# Designing an antibody Fv against a carrier domain

The starting design is an antibody Fv whose heavy chain (HC) and light chain (LC) both rest on the target, a carrier domain-containing protein from Pseudomonadota.

Starting design: VH: QVQLVQSGAEVKKPGSSVKVSCKASGGTVKYPTVHWVRQAPGQGLEWMGEILLPYHIIDYNQRFKGRVTITADESTSTAYMELSSLRSEDTAVYYCARVELDDEDDRNMIWGQGTLVTVSS VL: DIVMTQTPLSLSVTPGQPASISCRSSQSLLDTHGRLRLHWYLQKPGQSPQLLIYEASNRESGVPDRFSGSGSGTDFTLKISRVEAEDVGVYYCMQTVGLDHTFGQGTKLEIK

Target: MDIPKELSSLLNEVLSLGGRASGFVAETPLLGSIPELDSMAVVTLITAMEERFGIVVDDDDIDGETFATFGSLAAFVQDKLGA

Numbering runs sequentially along each chain, without an antibody scheme. HC Y31, E50 and L52 meet the target helix bearing S39, V42 and V43. HC P54 lies against target D59, while HC Y55 and I57 cover a largely hydrophobic patch. LC T32 and H33 sit by target L15 and S16, LC R37 forms a salt bridge with target D38, and LC L99 touches the target loop around P35.

All structures and binding changes here are computed from predicted interfaces, not measured. Each step makes one or more replacements in the working design, the best one so far.

## The target helix and the light-chain loops

Q: In step 1, is HC Y31E bad news for binding?

A: Yes, very bad news in the prediction. The tyrosine packs against target V43, whereas the glutamate variant has no reliable placement. A carboxylate is probably a poor substitute for an aromatic ring beside valine.

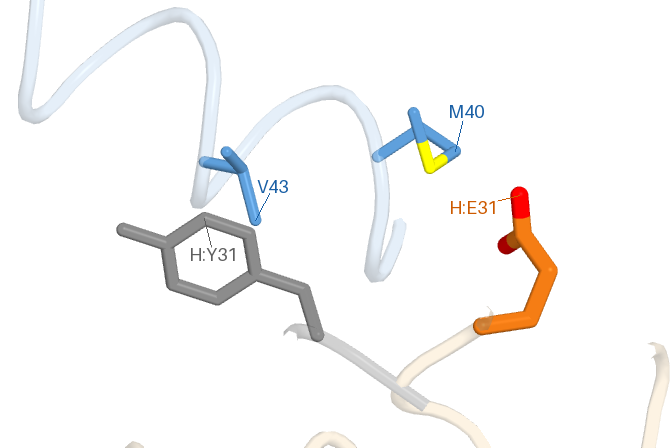
HC Y31E near target M40 and V43, with the old side chain gray, the new one orange and target residues blue. The close-ups each come from a single predicted structure, whose polar contacts are dashed; some don't hold up in repeat predictions, and the text doesn't count them.

Q: If we make HC L52Q + LC T32L in step 2, do we lose affinity?

A: Yes, predicted affinity falls steeply. HC L52 rests on target S39, V42 and V43, and LC T32 hydrogen-bonds to the backbone of target L15. The variant cannot be placed with confidence. Making the first site polar or removing the hydroxyl at the second could be responsible.

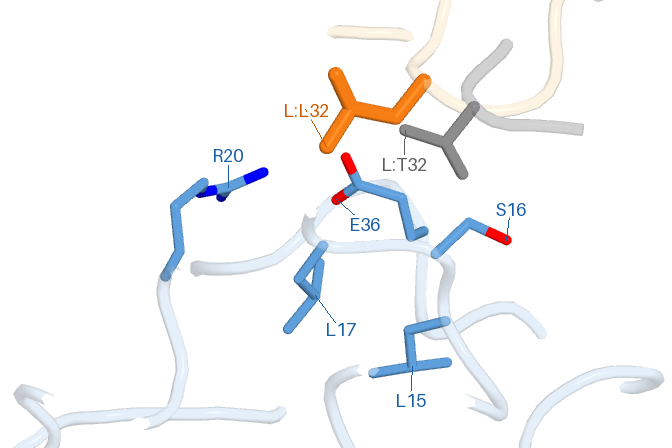
LC T32L near target L15, S16 and E36.

Q: Should step 3, LC H33K, be considered a gain-of-binding variant?

A: Yes, it is predicted to gain binding, and it becomes the working design. Histidine touches target L15 and hydrogen-bonds to target S16. Lysine instead bonds to the backbone of target V14, where its long, flexible side chain may bring a charged donor to a carbonyl oxygen.

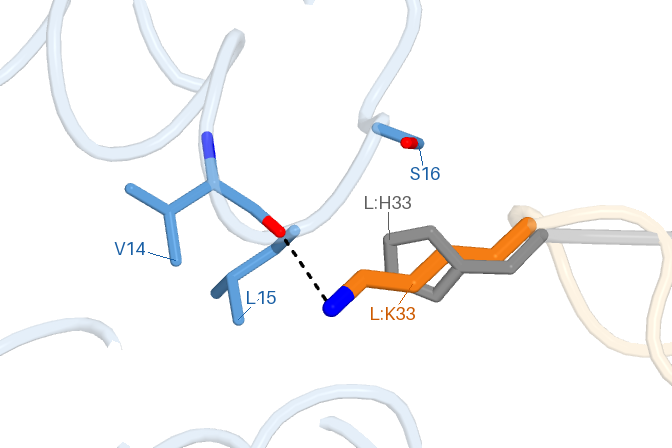
LC H33K beside target V14, L15 and S16.

Q: What does step 4, HC E50S + HC L52Y, do to affinity for the target?

A: It greatly reduces predicted affinity. HC E50 hydrogen-bonds to target S39, which HC L52 also touches, and the variant finds no dependable fit. Serine may be too short to keep the bond, or tyrosine too bulky to lie against the helix.

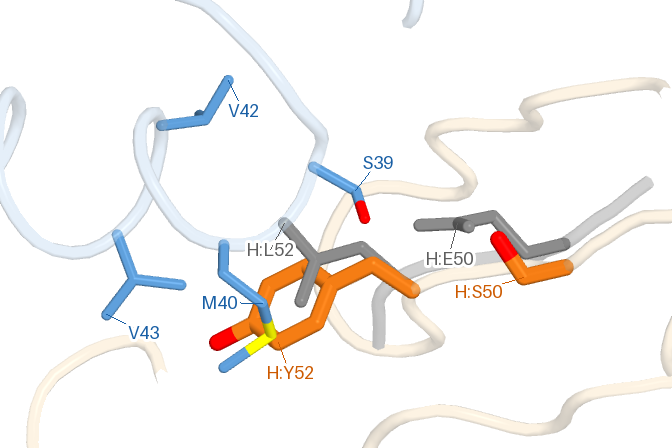
HC E50S + HC L52Y beside target S39, M40, V42 and V43.

Q: Is LC G98L, in step 5, bad news for binding?

A: Yes, modelled binding is far weaker. The glycine has no stable target contact and the variant's placement is uncertain, so contacts do not explain the loss. Glycine allows unusual backbone shapes, and the loop as it stands may struggle to accommodate leucine.

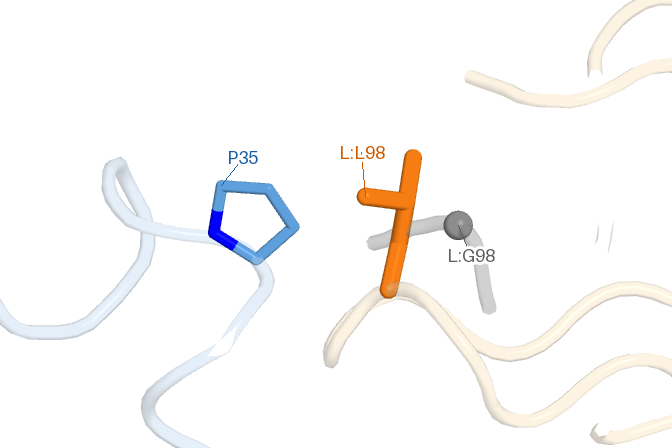
LC G98L near target P35.

## CDR-H1, CDR-H2 and CDR-L1

Q: If we make HC P54V + LC K33F in step 6, do we lose affinity?

A: Yes, computed affinity drops sharply, and no convincing complex emerges. Phenylalanine cannot supply the lysine's hydrogen bond to target V14, and valine replaces a rigid proline resting on target D59. This step cannot separate their effects.

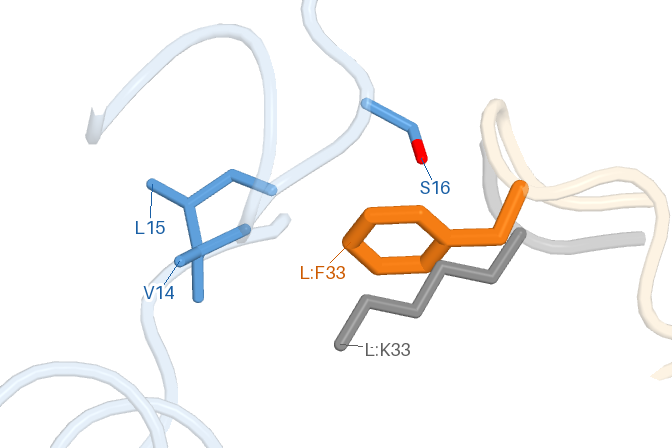
LC K33F beside target V14, L15 and S16.

Q: Does step 7, HC L52Y + LC T32I, count as a gain-of-binding variant?

A: No, it is predicted to lose binding heavily, with no trustworthy placement. Tyrosine may crowd the target helix where leucine fits, and isoleucine lacks the hydroxyl that threonine offers the backbone of target L15. Either could account for the loss.

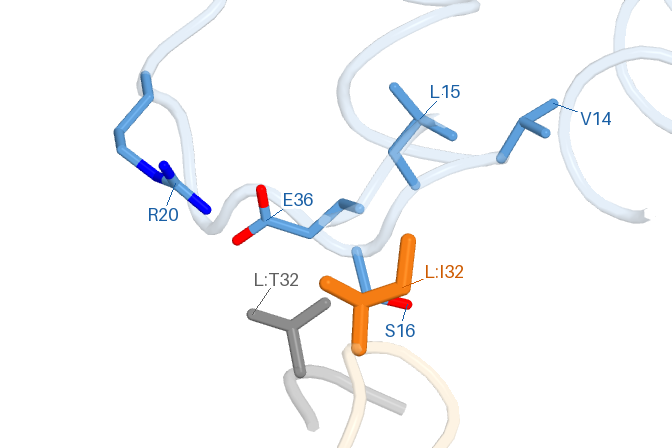
LC T32I, overlaid on the earlier pose, near target L15, S16 and E36.

Q: What does HC P54V alone, in step 8, do to affinity?

A: It reduces predicted affinity. Valine still touches target D59, but HC I57 loses contact with target D63, while LC T32 gains a hydrogen bond to the backbone of target S16. Proline may help hold CDR-H2 in shape. The larger loss in step 6 suggests that LC K33F adds harm there.

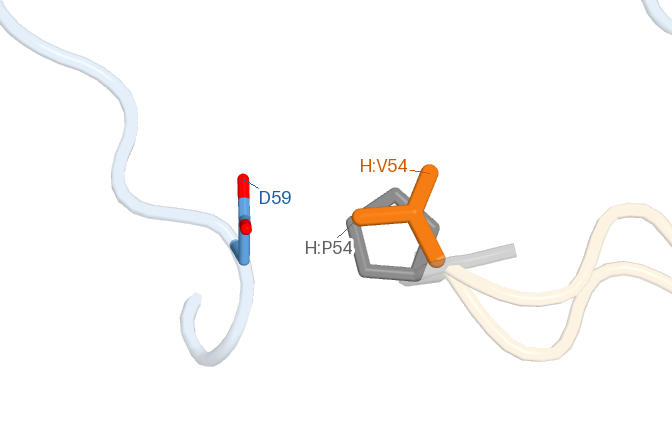
HC P54V beside target D59.

Q: In step 9, is HC Y31P bad news for binding?

A: Yes, modelled binding weakens. Proline gives up the packing on target V43, and a new hydrogen bond from LC T32 to the backbone of target S16 does not compensate. Together with step 1, this suggests that the tyrosine's broad contact surface is useful.

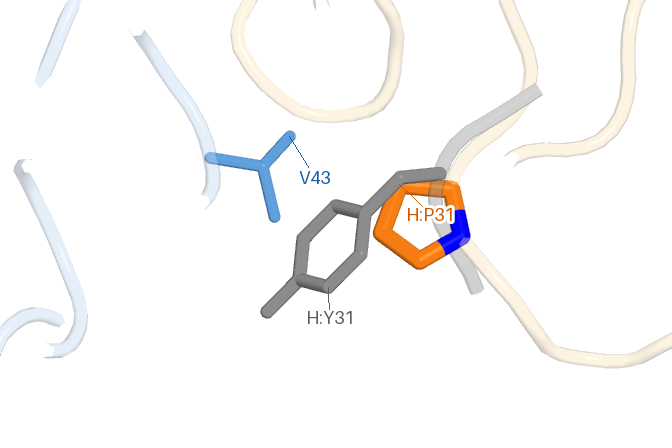
HC Y31P near target V43.

Q: If we make HC T33L in step 10, do we lose affinity?

A: No, predicted affinity stays about the same. Threonine only grazes target S39, whereas leucine packs against it. Extra hydrocarbon beside a small polar residue may offer little, and the working design keeps threonine.

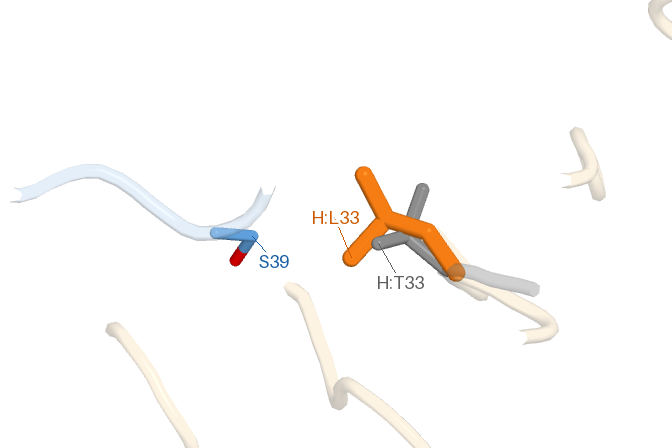
HC T33L beside target S39.

## CDR-L3 and the target loops

Q: Should step 11, HC P54V + LC G98L, be considered a gain-of-binding variant?

A: No, computed binding is much weaker. The proline that rests on target D59 is gone, as is the flexible glycine, and the Fv has no clear position on the target. Each replacement is unfavorable alone, and neither rescues the other.

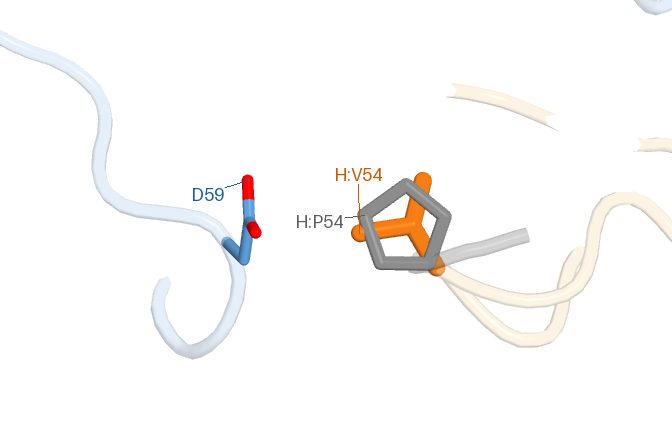
HC P54V near target D59.

Q: What does step 12, LC G98L + LC D100P, do to affinity?

A: It greatly raises predicted affinity, and both replacements join the working design. Neither original residue touches the target consistently. Now LC L98 packs against target P35 and E36, while LC L99 gains a backbone-to-backbone hydrogen bond with target P35 and contact with target D38. HC E50 adds a bond to the backbone of target S39. In exchange, LC T32 loses its bond to target L15 and its contact with target E36, and LC K33 loses its bond to target V14.

LC P100 makes no lasting contact itself, yet leucine without it does badly in step 5. Proline may shape the loop so that leucine fits, and removing a negative charge may also suit this acidic stretch of the target. The effect of LC D100P alone is unknown.

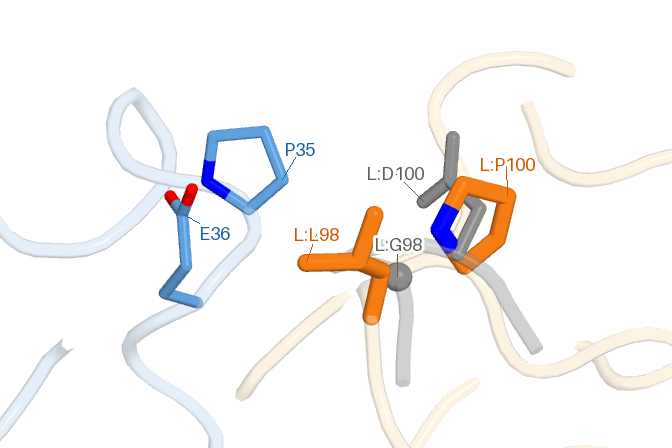
LC G98L + LC D100P near target P35 and E36, with the two designs overlaid.

## The CDR-H1 edge and CDR-H3

Q: Is HC K30R, in step 13, bad news for binding?

A: No, the prediction is neither good nor bad. Lysine has no regular target contact, and arginine only brushes target V57 and D59, probably too lightly to matter. The working design keeps lysine.

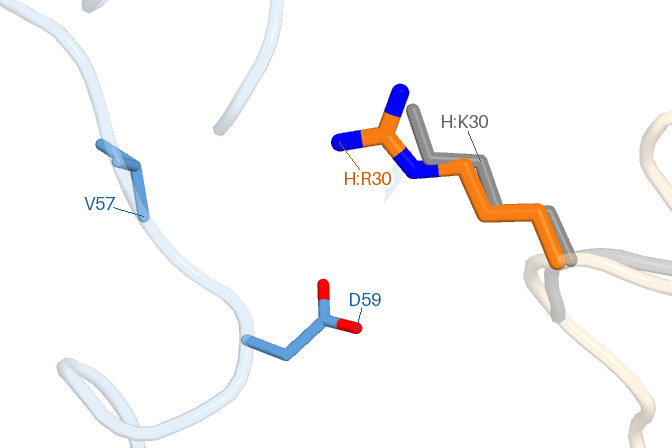
HC K30R near target V57 and D59.

Q: If we make HC K30R + HC M109V in step 14, do we lose affinity?

A: Yes, modelled affinity falls. Arginine again skims target D59, and neither residue at HC 109 holds a target contact, but HC L101 loses its packing on target S39. Since HC K30R alone is neutral, HC M109V is the likelier cause, perhaps by changing how CDR-H3 is supported.

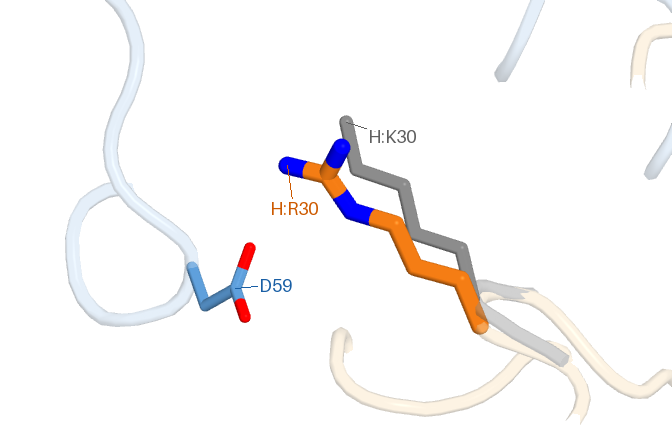
HC K30R near target D59.

Q: Does step 15, HC L101S + LC R35W, count as a gain-of-binding variant?

A: No, it suffers a large predicted loss. HC L101 lies against target S39 and M40, and LC R35 also touches that methionine. Neither new residue keeps these contacts, and HC E50 ends up near the like-charged target D38. Lost packing and repulsion may both contribute, though neither replacement can be singled out.

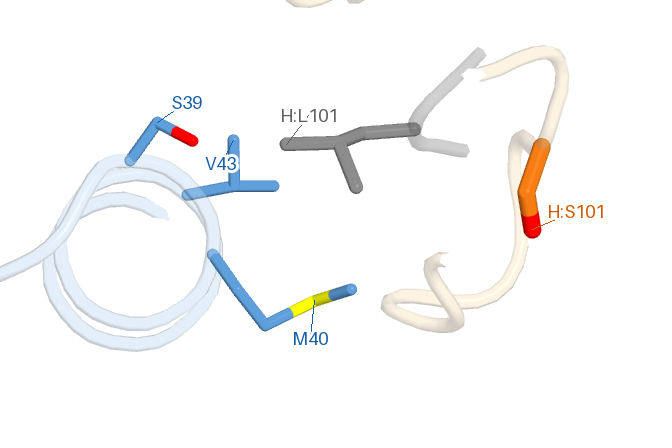
HC L101S near target S39, M40 and V43.

## The hydrophobic patch and the acidic loop

Q: What does step 16, HC Y55K + HC I57H, do to affinity?

A: It cuts predicted affinity severely, leaving the bound arrangement unresolved. HC Y55 covers target I46, D59 and I62, and HC I57 covers target L31, D63 and F67. Despite the aspartates, this surface is mostly hydrophobic, so burying lysine and histidine there is probably costly.

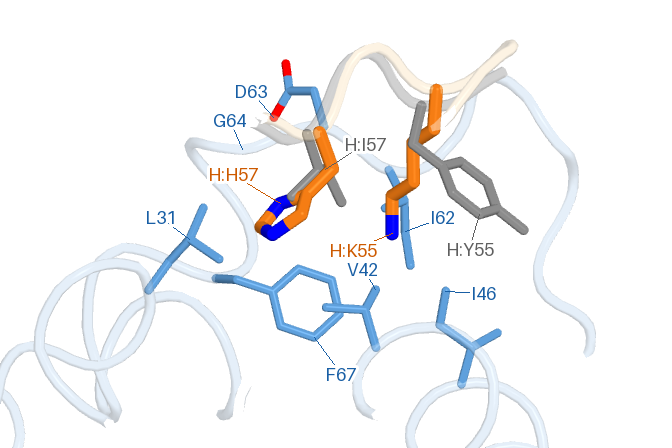
HC Y55K + HC I57H, overlaid on the earlier pose, near target L31, I46, I62, D63 and F67.

Q: In step 17, is LC R37K + LC L98T bad news for binding?

A: Yes, binding is expected to be far weaker. LC R37 pairs with target D38 and touches target M40, while LC L98 rests on target P35 and E36. Neither new residue maintains a contact. Lysine keeps the charge but may lack arginine's reach, and threonine may be too small and polar. Their separate costs are unknown.

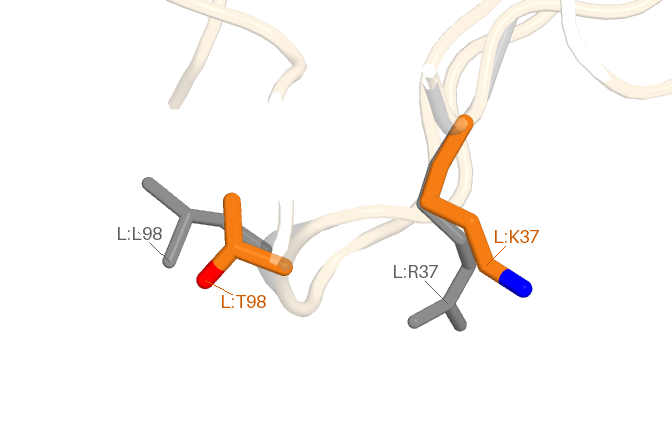
LC R37K + LC L98T in an overlay of the two designs, with no target residue close enough to be drawn.

## The whole interface

The best design overall comes from step 12 and carries LC H33K + LC G98L + LC D100P. Its predicted binding is far better than that of the starting design, and its interface is modelled with confidence.

Final design: VH: QVQLVQSGAEVKKPGSSVKVSCKASGGTVKYPTVHWVRQAPGQGLEWMGEILLPYHIIDYNQRFKGRVTITADESTSTAYMELSSLRSEDTAVYYCARVELDDEDDRNMIWGQGTLVTVSS VL: DIVMTQTPLSLSVTPGQPASISCRSSQSLLDTKGRLRLHWYLQKPGQSPQLLIYEASNRESGVPDRFSGSGSGTDFTLKISRVEAEDVGVYYCMQTVLLPHTFGQGTKLEIK

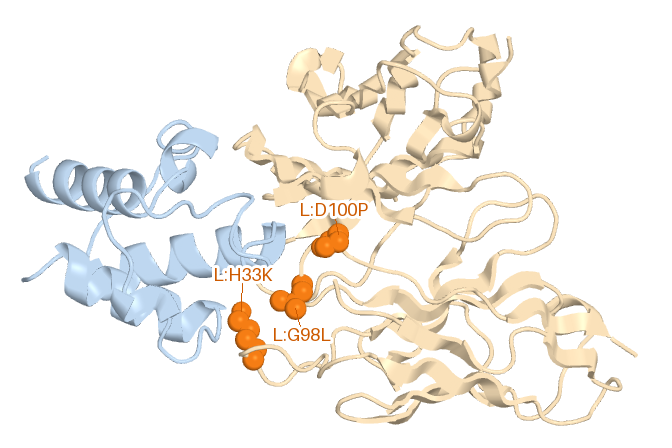
The final complex, with the target pale blue, the binder pale orange and side chains that differ from the start as orange spheres.

On the heavy chain, the predictions favor aromatic or aliphatic side chains at Y31, L52 and L101 against the target helix, with HC E50 accepting hydrogen bonds from target S39. They favor HC Y55 and I57 over the hydrophobic patch, next to a rigid HC P54.

On the light chain, they favor arginine at LC 37 for target D38, a long side chain such as LC R35 against target M40, and leucine at LC 98 together with proline at LC 100. Near target V14 to S16, they favor hydrogen-bond donors. LC T32 bonds to the backbone of target V14 in the final complex, and LC K33 helps when introduced, although its own bond does not persist.

The predictions argue against glutamate or proline at HC 31, polar side chains at the hydrophobic contacts, nonpolar ones at LC 32 and 33, valine at HC 109, and LC G98L without its partner proline. Several of these preferences rest on paired replacements, so they are less certain for any single position.